# An antibody Fv against a HipA-like kinase domain

The target is a HipA-like kinase domain-containing protein from the Pasteurellaceae, and the sequence used here may be just one domain of it.

Target sequence: MTIEILAVKDRFNVASGITRPYLCEASNGKTYVVKTKLSLTPKHIIAEYVAACLAKTLGLPIPSFEIVYIPDFIAKSVRPEWRDGISEGVAFAIEYIEYASVVKF

The site centres on strands that carry Leu6, Ala7, Lys9, Asp10, Leu23 and Glu25. Around them lie the helical residues Phe73, Ser77 and Trp82, and loop residues including Glu4, Ser27, Arg79, Tyr96 and Glu98.

Starting antibody: VH: EVQLQQSGTVLARPGASVKMSCKASGYTFTDSVLHWVKQRPGQGLEWIGTIIPYTGAASYNQKFKGKAKLTAVTSASTAYMEVSSLTNEDSAVYYCTRRSYEDDIWLEYWGQGTSVTVSS VL: DVLMTQTPLSLPVSLGDQASISCRSSQSLLGFSGDNDLEWYLQKPGQSPKLLIYKASDRYSGVPDRFSGSGSGTDFTLKISRVEAEDLGVYYCFQNWRGRTFGGGTKLEIK

A model of the two together, with the target as the first chain:
Amino acid sequence: MTIEILAVKDRFNVASGITRPYLCEASNGKTYVVKTKLSLTPKHIIAEYVAACLAKTLGLPIPSFEIVYIPDFIAKSVRPEWRDGISEGVAFAIEYIEYASVVKF
Amino acid sequence: EVQLQQSGTVLARPGASVKMSCKASGYTFTDSVLHWVKQRPGQGLEWIGTIIPYTGAASYNQKFKGKAKLTAVTSASTAYMEVSSLTNEDSAVYYCTRRSYEDDIWLEYWGQGTSVTVSS
Amino acid sequence: DVLMTQTPLSLPVSLGDQASISCRSSQSLLGFSGDNDLEWYLQKPGQSPKLLIYKASDRYSGVPDRFSGSGSGTDFTLKISRVEAEDLGVYYCFQNWRGRTFGGGTKLEIK
């Protein structure tokens, strides 16, 4: 059913300043790198999902990805310095695999 | 003050099921994440699973999938755990705990525990 | 899963001694933000566990300053500078970096 974020565990310390995605635990027991709607418009979230689906269909080696829902109280529960990049709503999620994670996707 | 009050001691037979409760007070129940933890006598602690009471979404330790079922009734500010197909391995104290929001403390508040004894 | 190994399993001490408990994880607990996802709990006889330390080194509210946590990555230590009778019980380390795993426990006993 709908995959929901249960917790925000960390935020990536990317020096680029373009996006600093979040490391989150989801209701399906998996850990994801989550790009929120504050870093992507809803159109861009859909576009990223469609692009990932195309890459998978073409047989490219990409990690699992999902559209996830971030509950409002979860978004508000993060430390103050992380609140600028997260809010309630849908987000694009890429499964985090510690040994082979692809964080730039 | 945050409180998690758990249901009382259960004596059960092998093969039965037990449903225990965790009643929350002192905070907004729907704005929380609750965890369940198992402790067998003379053994350590094991995380069973996690529930978001607002949505009913639950995530489980793989070891407990199919064994434990987490639910919540928001109108009663109460979380429940059902443990099915009981064996001696299920004899334990079961705790509910609540996550902290500000300091990212996962197991900040603990209930007093529910003791379950499965006797053959 | 992240394995958490505590040593020693039992730690007999005299009142007033310093006690040191070690916790080692099979994977680094150091997050991208610079914090370690490690917590320490004390379970006194007949009680539920209670939080002592979070983020490896931050003392929880109301915890005496004789408790201190240190370490980073995979190696962590809880120290008690002057053991008191009320410190008896089992100490657990806990990680929430990937899944949730407790250490096996260290029983603090007064000789």

Antibody residues are marked VH or VL and numbered sequentially along each chain, while residues without a chain label belong to the target. All structures and effects on binding come from a structure prediction model, so they are presumably reasonable estimates, but none has been measured. Each variant is built on the best design so far and compared with it.

## The VL loops and the charged strands

With VL R100Y, the predicted hold of the binder on the target tightens. The original arginine, in CDR-L3, forms a salt bridge with Glu25 but sits close to the equally positive Lys9. Tyrosine hydrogen-bonds to both and packs against Glu25, which suggests that a neutral, polar ring suits this pair of opposite charges better. Elsewhere, VH Ala57 gains contact with Glu4, and VH Trp106 with Lys9. This variant becomes the best design so far.

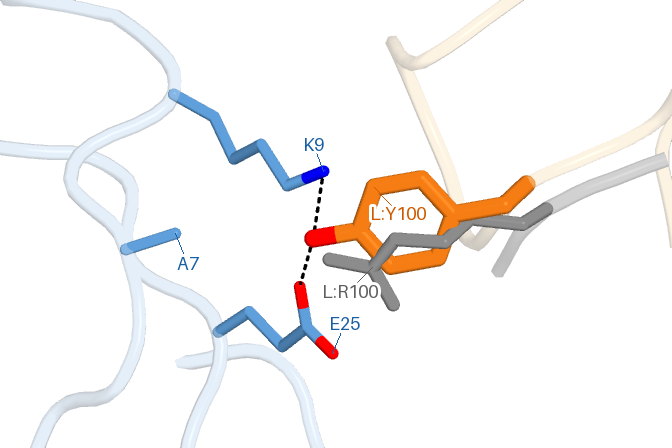
VL R100Y beside target Ala7, Lys9 and Glu25, with the old side chain in gray, the new one in orange and target residues in blue. Here and below, any dashes link polar atoms that lie close in one sampled model; only those that persist from model to model count as bonds in the text.

Introduce VL G31K with VL Y100F and what you get is a steep decline in predicted binding. The model cannot place this antibody with confidence. Lysine adds bulk and charge where a CDR-L1 glycine only grazed Asp10, and phenylalanine lacks the hydroxyl that can bond to Lys9 and Glu25. Either could be responsible, and neither is kept.

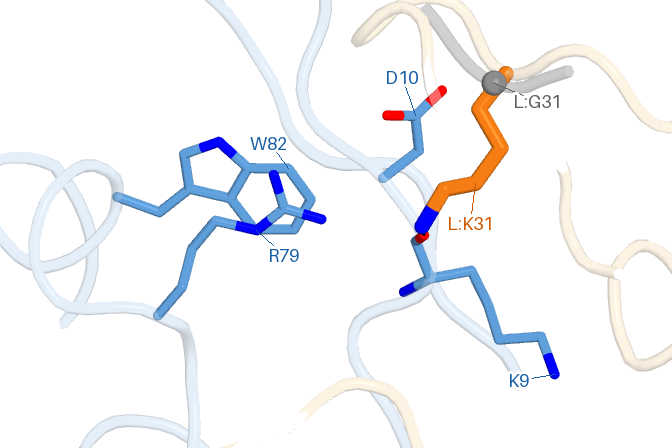
VL G31K with target Lys9, Asp10, Arg79 and Trp82.

The VL S33F variant is predicted to be affinity-lowering. This CDR-L1 serine bonds to Asp10 through both backbone and side chain. Phenylalanine keeps the backbone bond and reaches Arg79, Glu81 and Trp82, but packing on that largely charged surface apparently does not repay the lost polar contact. The serine stays.

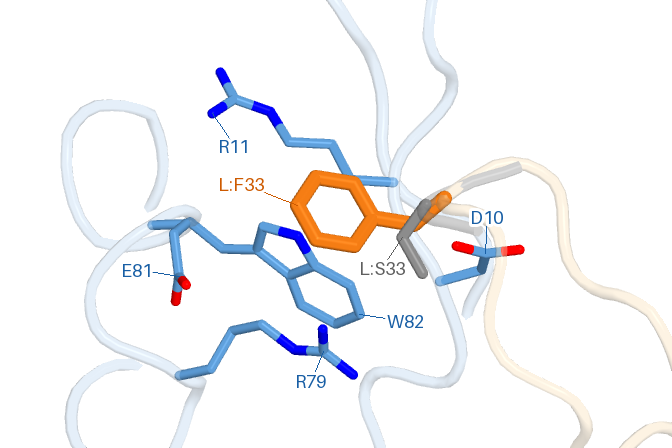
VL S33F with target Asp10, Arg11, Arg79, Glu81 and Trp82.

## The contacts at Phe73 and Arg79

With VH D31E, the modelled hold on the target is essentially unchanged. Aspartate and glutamate both rest against Phe73 from CDR-H1, so the extra methylene seems to add little, and the change is not adopted.

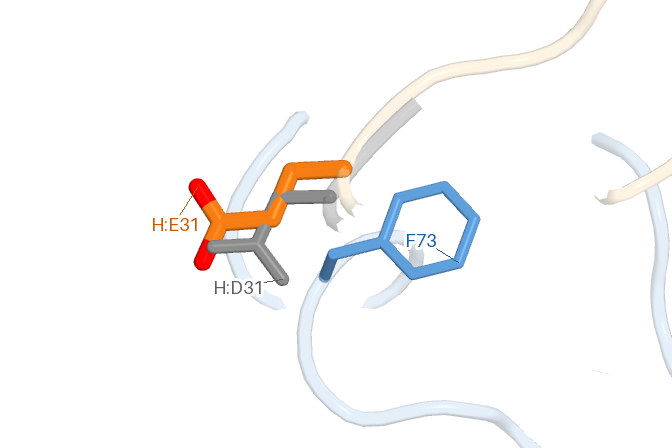
VH D31E next to target Phe73.

Pairing VH D31F with VH V33K brings a large drop in predicted binding, and no reliable complex emerges. Both original residues pack on Phe73. Putting a charged lysine in place of valine against an aromatic ring is a plausible cause, although the new phenylalanine might also crowd the patch. Both changes are discarded.

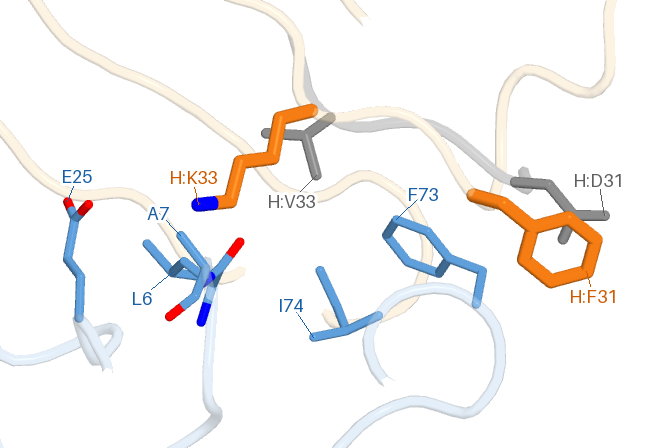
VH V33K and D31F, laid onto the earlier design's pose, with target Leu6, Ala7, Glu25, Phe73 and Ile74.

The variant carrying VL S33Q and VL D35M is predicted to be affinity-preserving. Glutamine gives up the bonds to Asp10, but bonds to Asn13 and the Arg11 backbone and packs on Trp82. Methionine replaces a salt bridge to Arg79 with simple packing. New polar contacts may offset those lost, though the effects of the two changes cannot be separated. The best design so far stands.

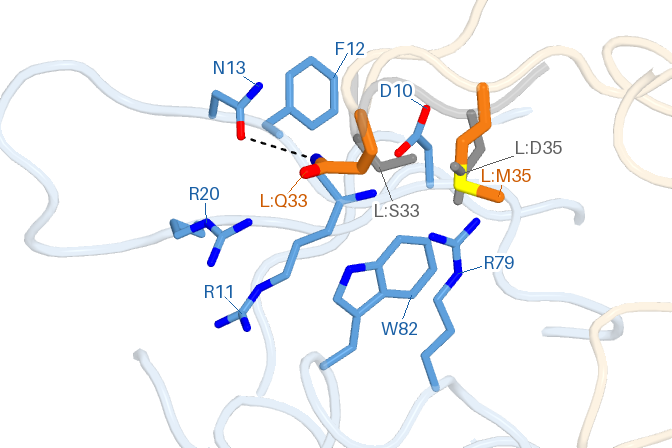
VL S33Q and D35M with target Asp10, Arg11, Phe12, Asn13, Arg20, Arg79 and Trp82.

## Loops on both sides of the site

With VH Y101W, VL N96Q and VL Y100N together, the predicted hold loosens sharply, and the antibody's position becomes uncertain. The changes enlarge a CDR-H3 residue that brushed Ser77, lengthen one whose backbone bonded to Lys9, and remove the ring that packed on Glu25. Losing that tyrosine may matter, but it is not tested alone. None of the changes is retained.

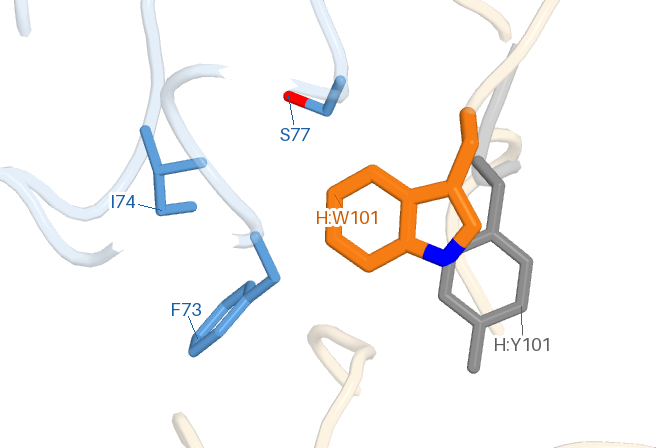
VH Y101W with target Phe73, Ile74 and Ser77.

Introduce VH A57P, VL S33R and VL N96L, and computed binding declines. Proline still packs on Glu4, and leucine keeps the backbone bond to Lys9. The clearest difference is at the arginine, which packs on Trp82 but loses the bonds to Asp10 and brings a positive charge near Arg79. Repulsion is a reasonable suspicion, and the whole set is dropped.

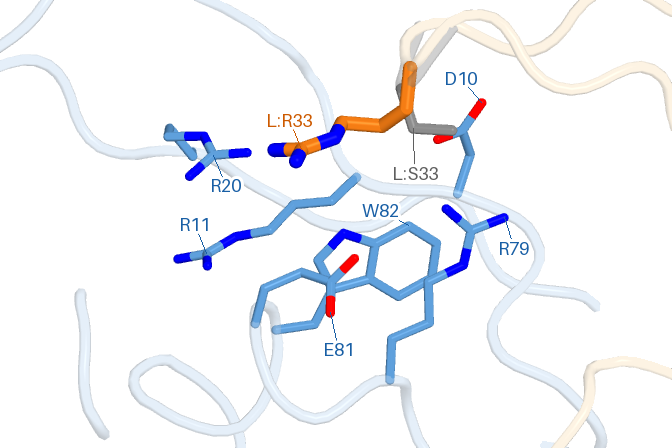
VL S33R with target Asp10, Arg11, Arg20, Arg79, Glu81 and Trp82.

## The VH loops from Glu4 to Phe73

The VH A57G variant is predicted to be strongly affinity-lowering. The CDR-H2 alanine packs on Glu4, whereas glycine only skims Glu4 and Leu6. The penalty is large for one methyl group, so added loop flexibility may compound the lost packing. Alanine is kept.

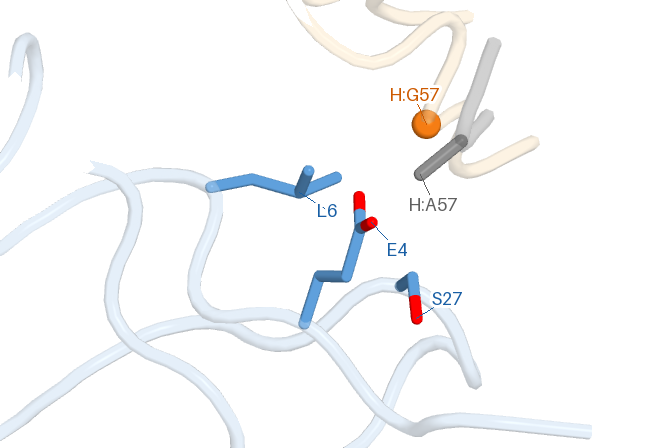
VH A57G with target Glu4, Leu6 and Ser27.

With VH S32V, the modelled grip on the target loosens. Serine and valine each make only marginal contact with Phe73 from CDR-H1, so the contacts do not explain the result. The serine remains.

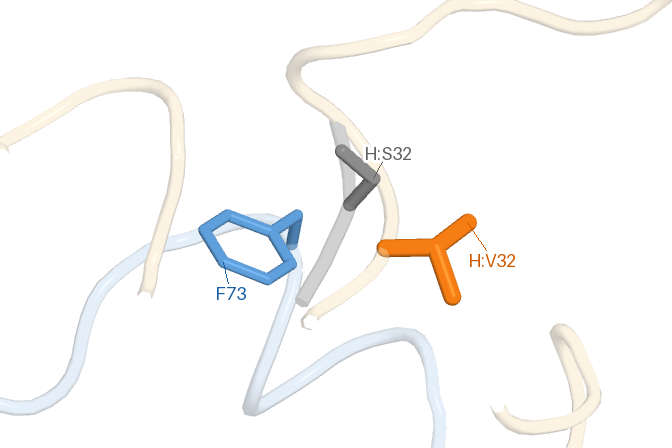
VH S32V near target Phe73.

Combine VH S59Y with VL W97Y and predicted binding falls steeply, leaving no dependable arrangement of the complex. The CDR-H2 serine packed on Ser27, and the CDR-L3 tryptophan on Asp10 and Leu23. Tyrosine may be too large for the first position or a poor substitute at the second, and this variant alone cannot say which. It is set aside.

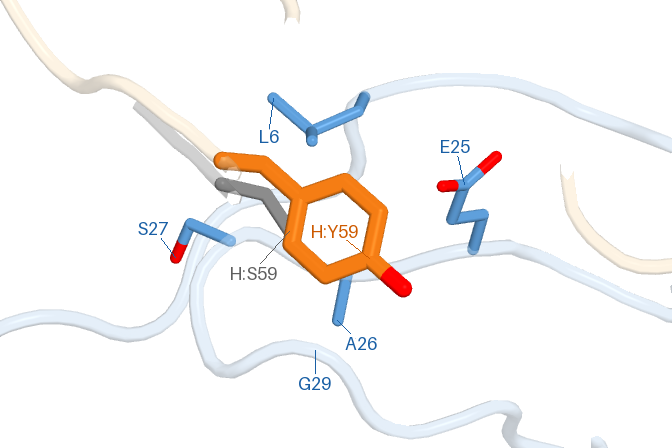
VH S59Y with target Leu6, Glu25, Ala26, Ser27 and Gly29.

The VH S59E variant is expected to lower affinity. Glutamate loses the packing on Ser27 and places a negative charge close to Glu25. Together with the previous variant, this suggests that the position favors a small, neutral residue, and serine is retained.

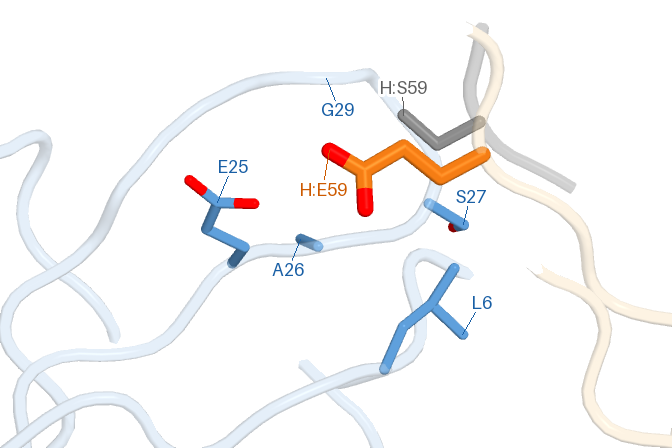
VH S59E with target Leu6, Glu25, Ala26, Ser27 and Gly29.

With VH T55V, the predicted hold weakens. The CDR-H2 threonine both packs on Glu4 and hydrogen-bonds to it, while valine scarcely reaches it. Because the two side chains have nearly the same shape, the hydroxyl is probably what matters. Threonine stays.

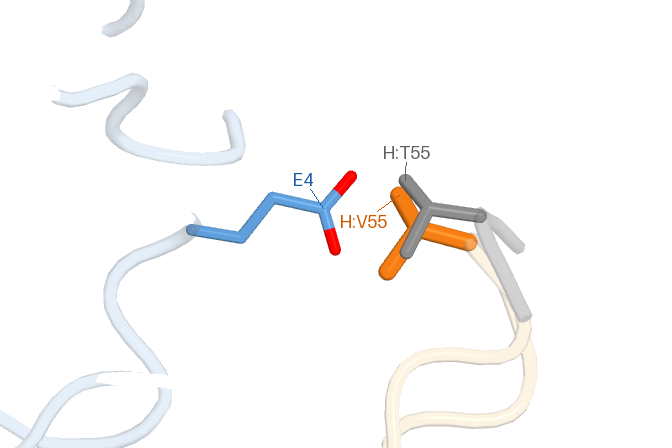
VH T55V next to target Glu4.

## CDR-L3 and its surroundings

Introduce VL N96W, VL W97Y and VL R98F, and the result is an improvement in predicted binding. Tryptophan keeps the backbone bond to Lys9 and adds packing against it. Tyrosine preserves the packing on Asp10 and Leu23, reaches Lys9 and gains a hydrogen bond to Asp10. Phenylalanine extends the arginine's contact with target Tyr96 to Leu23 and Glu98.

Aromatic rings can lie along the aliphatic parts of charged side chains, and that extra coverage appears to outweigh some losses. VH Asp31 leaves Phe73, VH Trp106 leaves Ala7, and VL Ser33 loses its backbone bond to Asp10. No single change can be credited, and all three enter the best design so far. Since VL W97Y is accommodated here, suspicion for the earlier decline shifts toward VH S59Y, although the surrounding loop now differs.

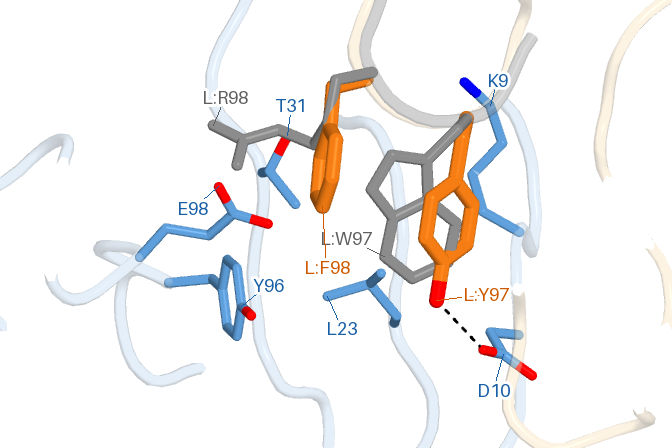
VL W97Y and R98F with target Lys9, Asp10, Leu23, Thr31, Tyr96 and Glu98.

The variant with VH A58H and VL G99E is predicted to preserve affinity. The original residues lie at the fringes of Ser27 and Lys9, respectively. Histidine additionally brushes Leu6 and glutamate Gly29, but neither makes a firm contact, and no salt bridge to Lys9 appears. The pair is not carried forward.

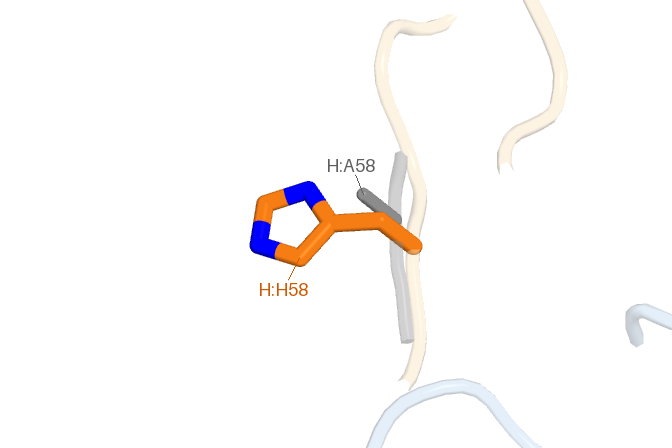
VH A58H, with no target residue close enough to be drawn.

## CDR-H2 and the edge of CDR-L1

With VH I52A and VH Y54R, the computed hold on the target tightens. Isoleucine packed on Leu6 and Phe73, whereas alanine only grazes Glu4 and Leu6. The tyrosine had no consistent partner, and arginine comes just within reach of Phe73. These contacts do not account for the gain, and neither change is tested separately. Both join the best design so far.

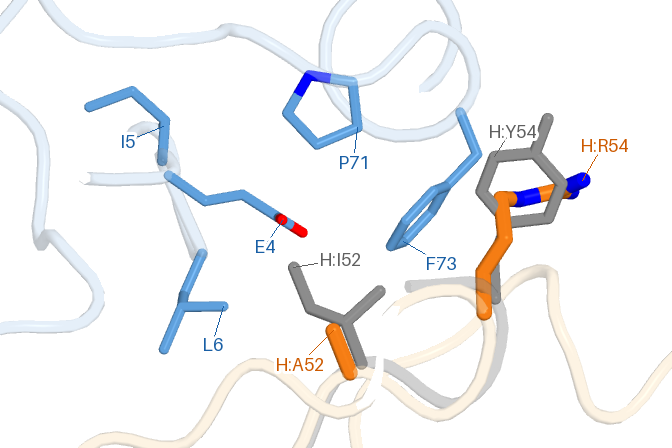
VH I52A and Y54R with target Glu4, Ile5, Leu6, Pro71 and Phe73.

Introduce VL Q27R and there is no real shift in predicted binding. Arginine keeps the glutamine's packing on Glu98 and adds a salt bridge. An ion pair at the edge of a site often gains little because water competes for both charges, which may be the case here. Glutamine is kept.

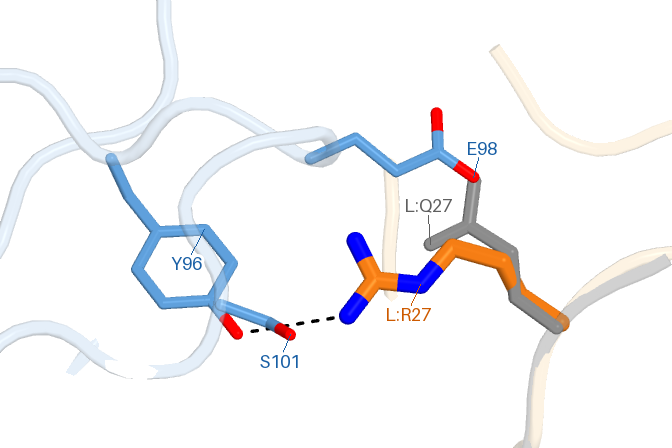
VL Q27R with target Tyr96, Glu98 and Ser101.

The VH T50Y variant is predicted to be affinity-lowering. Threonine makes only slight contact with Leu6, while tyrosine packs on Leu6 and Glu25 and hydrogen-bonds to the latter. The added contacts do not explain the decline, although the ring may crowd a region where VL Tyr100 already engages Glu25. The change is rejected.

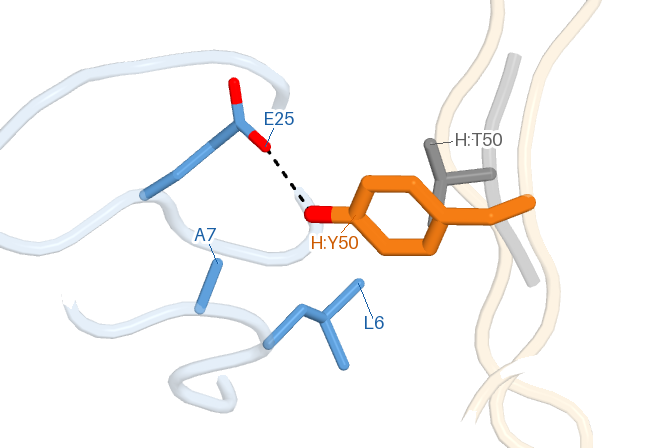
VH T50Y with target Leu6, Ala7 and Glu25.

## What the target favors

The best design overall combines VH I52A and Y54R with VL N96W, W97Y, R98F and R100Y. It is predicted to bind far better than the starting antibody, and its interface is modelled with confidence.

Final antibody: VH: EVQLQQSGTVLARPGASVKMSCKASGYTFTDSVLHWVKQRPGQGLEWIGTIAPRTGAASYNQKFKGKAKLTAVTSASTAYMEVSSLTNEDSAVYYCTRRSYEDDIWLEYWGQGTSVTVSS VL: DVLMTQTPLSLPVSLGDQASISCRSSQSLLGFSGDNDLEWYLQKPGQSPKLLIYKASDRYSGVPDRFSGSGSGTDFTLKISRVEAEDLGVYYCFQWYFGYTFGGGTKLEIK

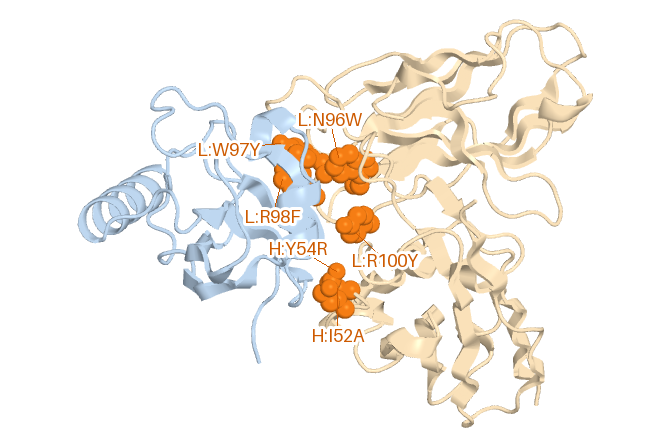
The whole final complex, with the target in pale blue, the binder in pale orange and side chains that differ from the start as orange spheres.

The predictions favor an aromatic CDR-L3 over the charged strands, with hydroxyls facing the charges. VL Tyr100 packs on Lys9 and Glu25 and bonds to Glu25, while VL Tyr97 bonds to Asp10 and covers Leu23. VL Trp96 and VH Trp106 pack on Lys9, VL Phe98 meets target Tyr96, and VL Phe32 lies along Asp10 to Asn13.

In CDR-H2, the predictions favor compact side chains: a hydroxyl at VH 55 and an alanine at VH 57 for Glu4, and a serine at VH 59 for Ser27. The VH Ala52 and Arg54 pair also helps in the model, for reasons that remain unclear. Phe73 is met by the hydrophobic VH Val33, and Arg79 by the acidic VL Asp35 and VH Asp104, although the VL salt bridge can be traded away in combination with VL S33Q.

The predictions argue against placing like charges beside Lys9 or Glu25, and perhaps Arg79. They also disfavor glycine at VH 57, valine at VH 32 or 55, phenylalanine at VL 33 and tyrosine at VH 50. Extra contacts alone do not ensure better predicted binding, and a new salt bridge to Glu98 brings no clear benefit.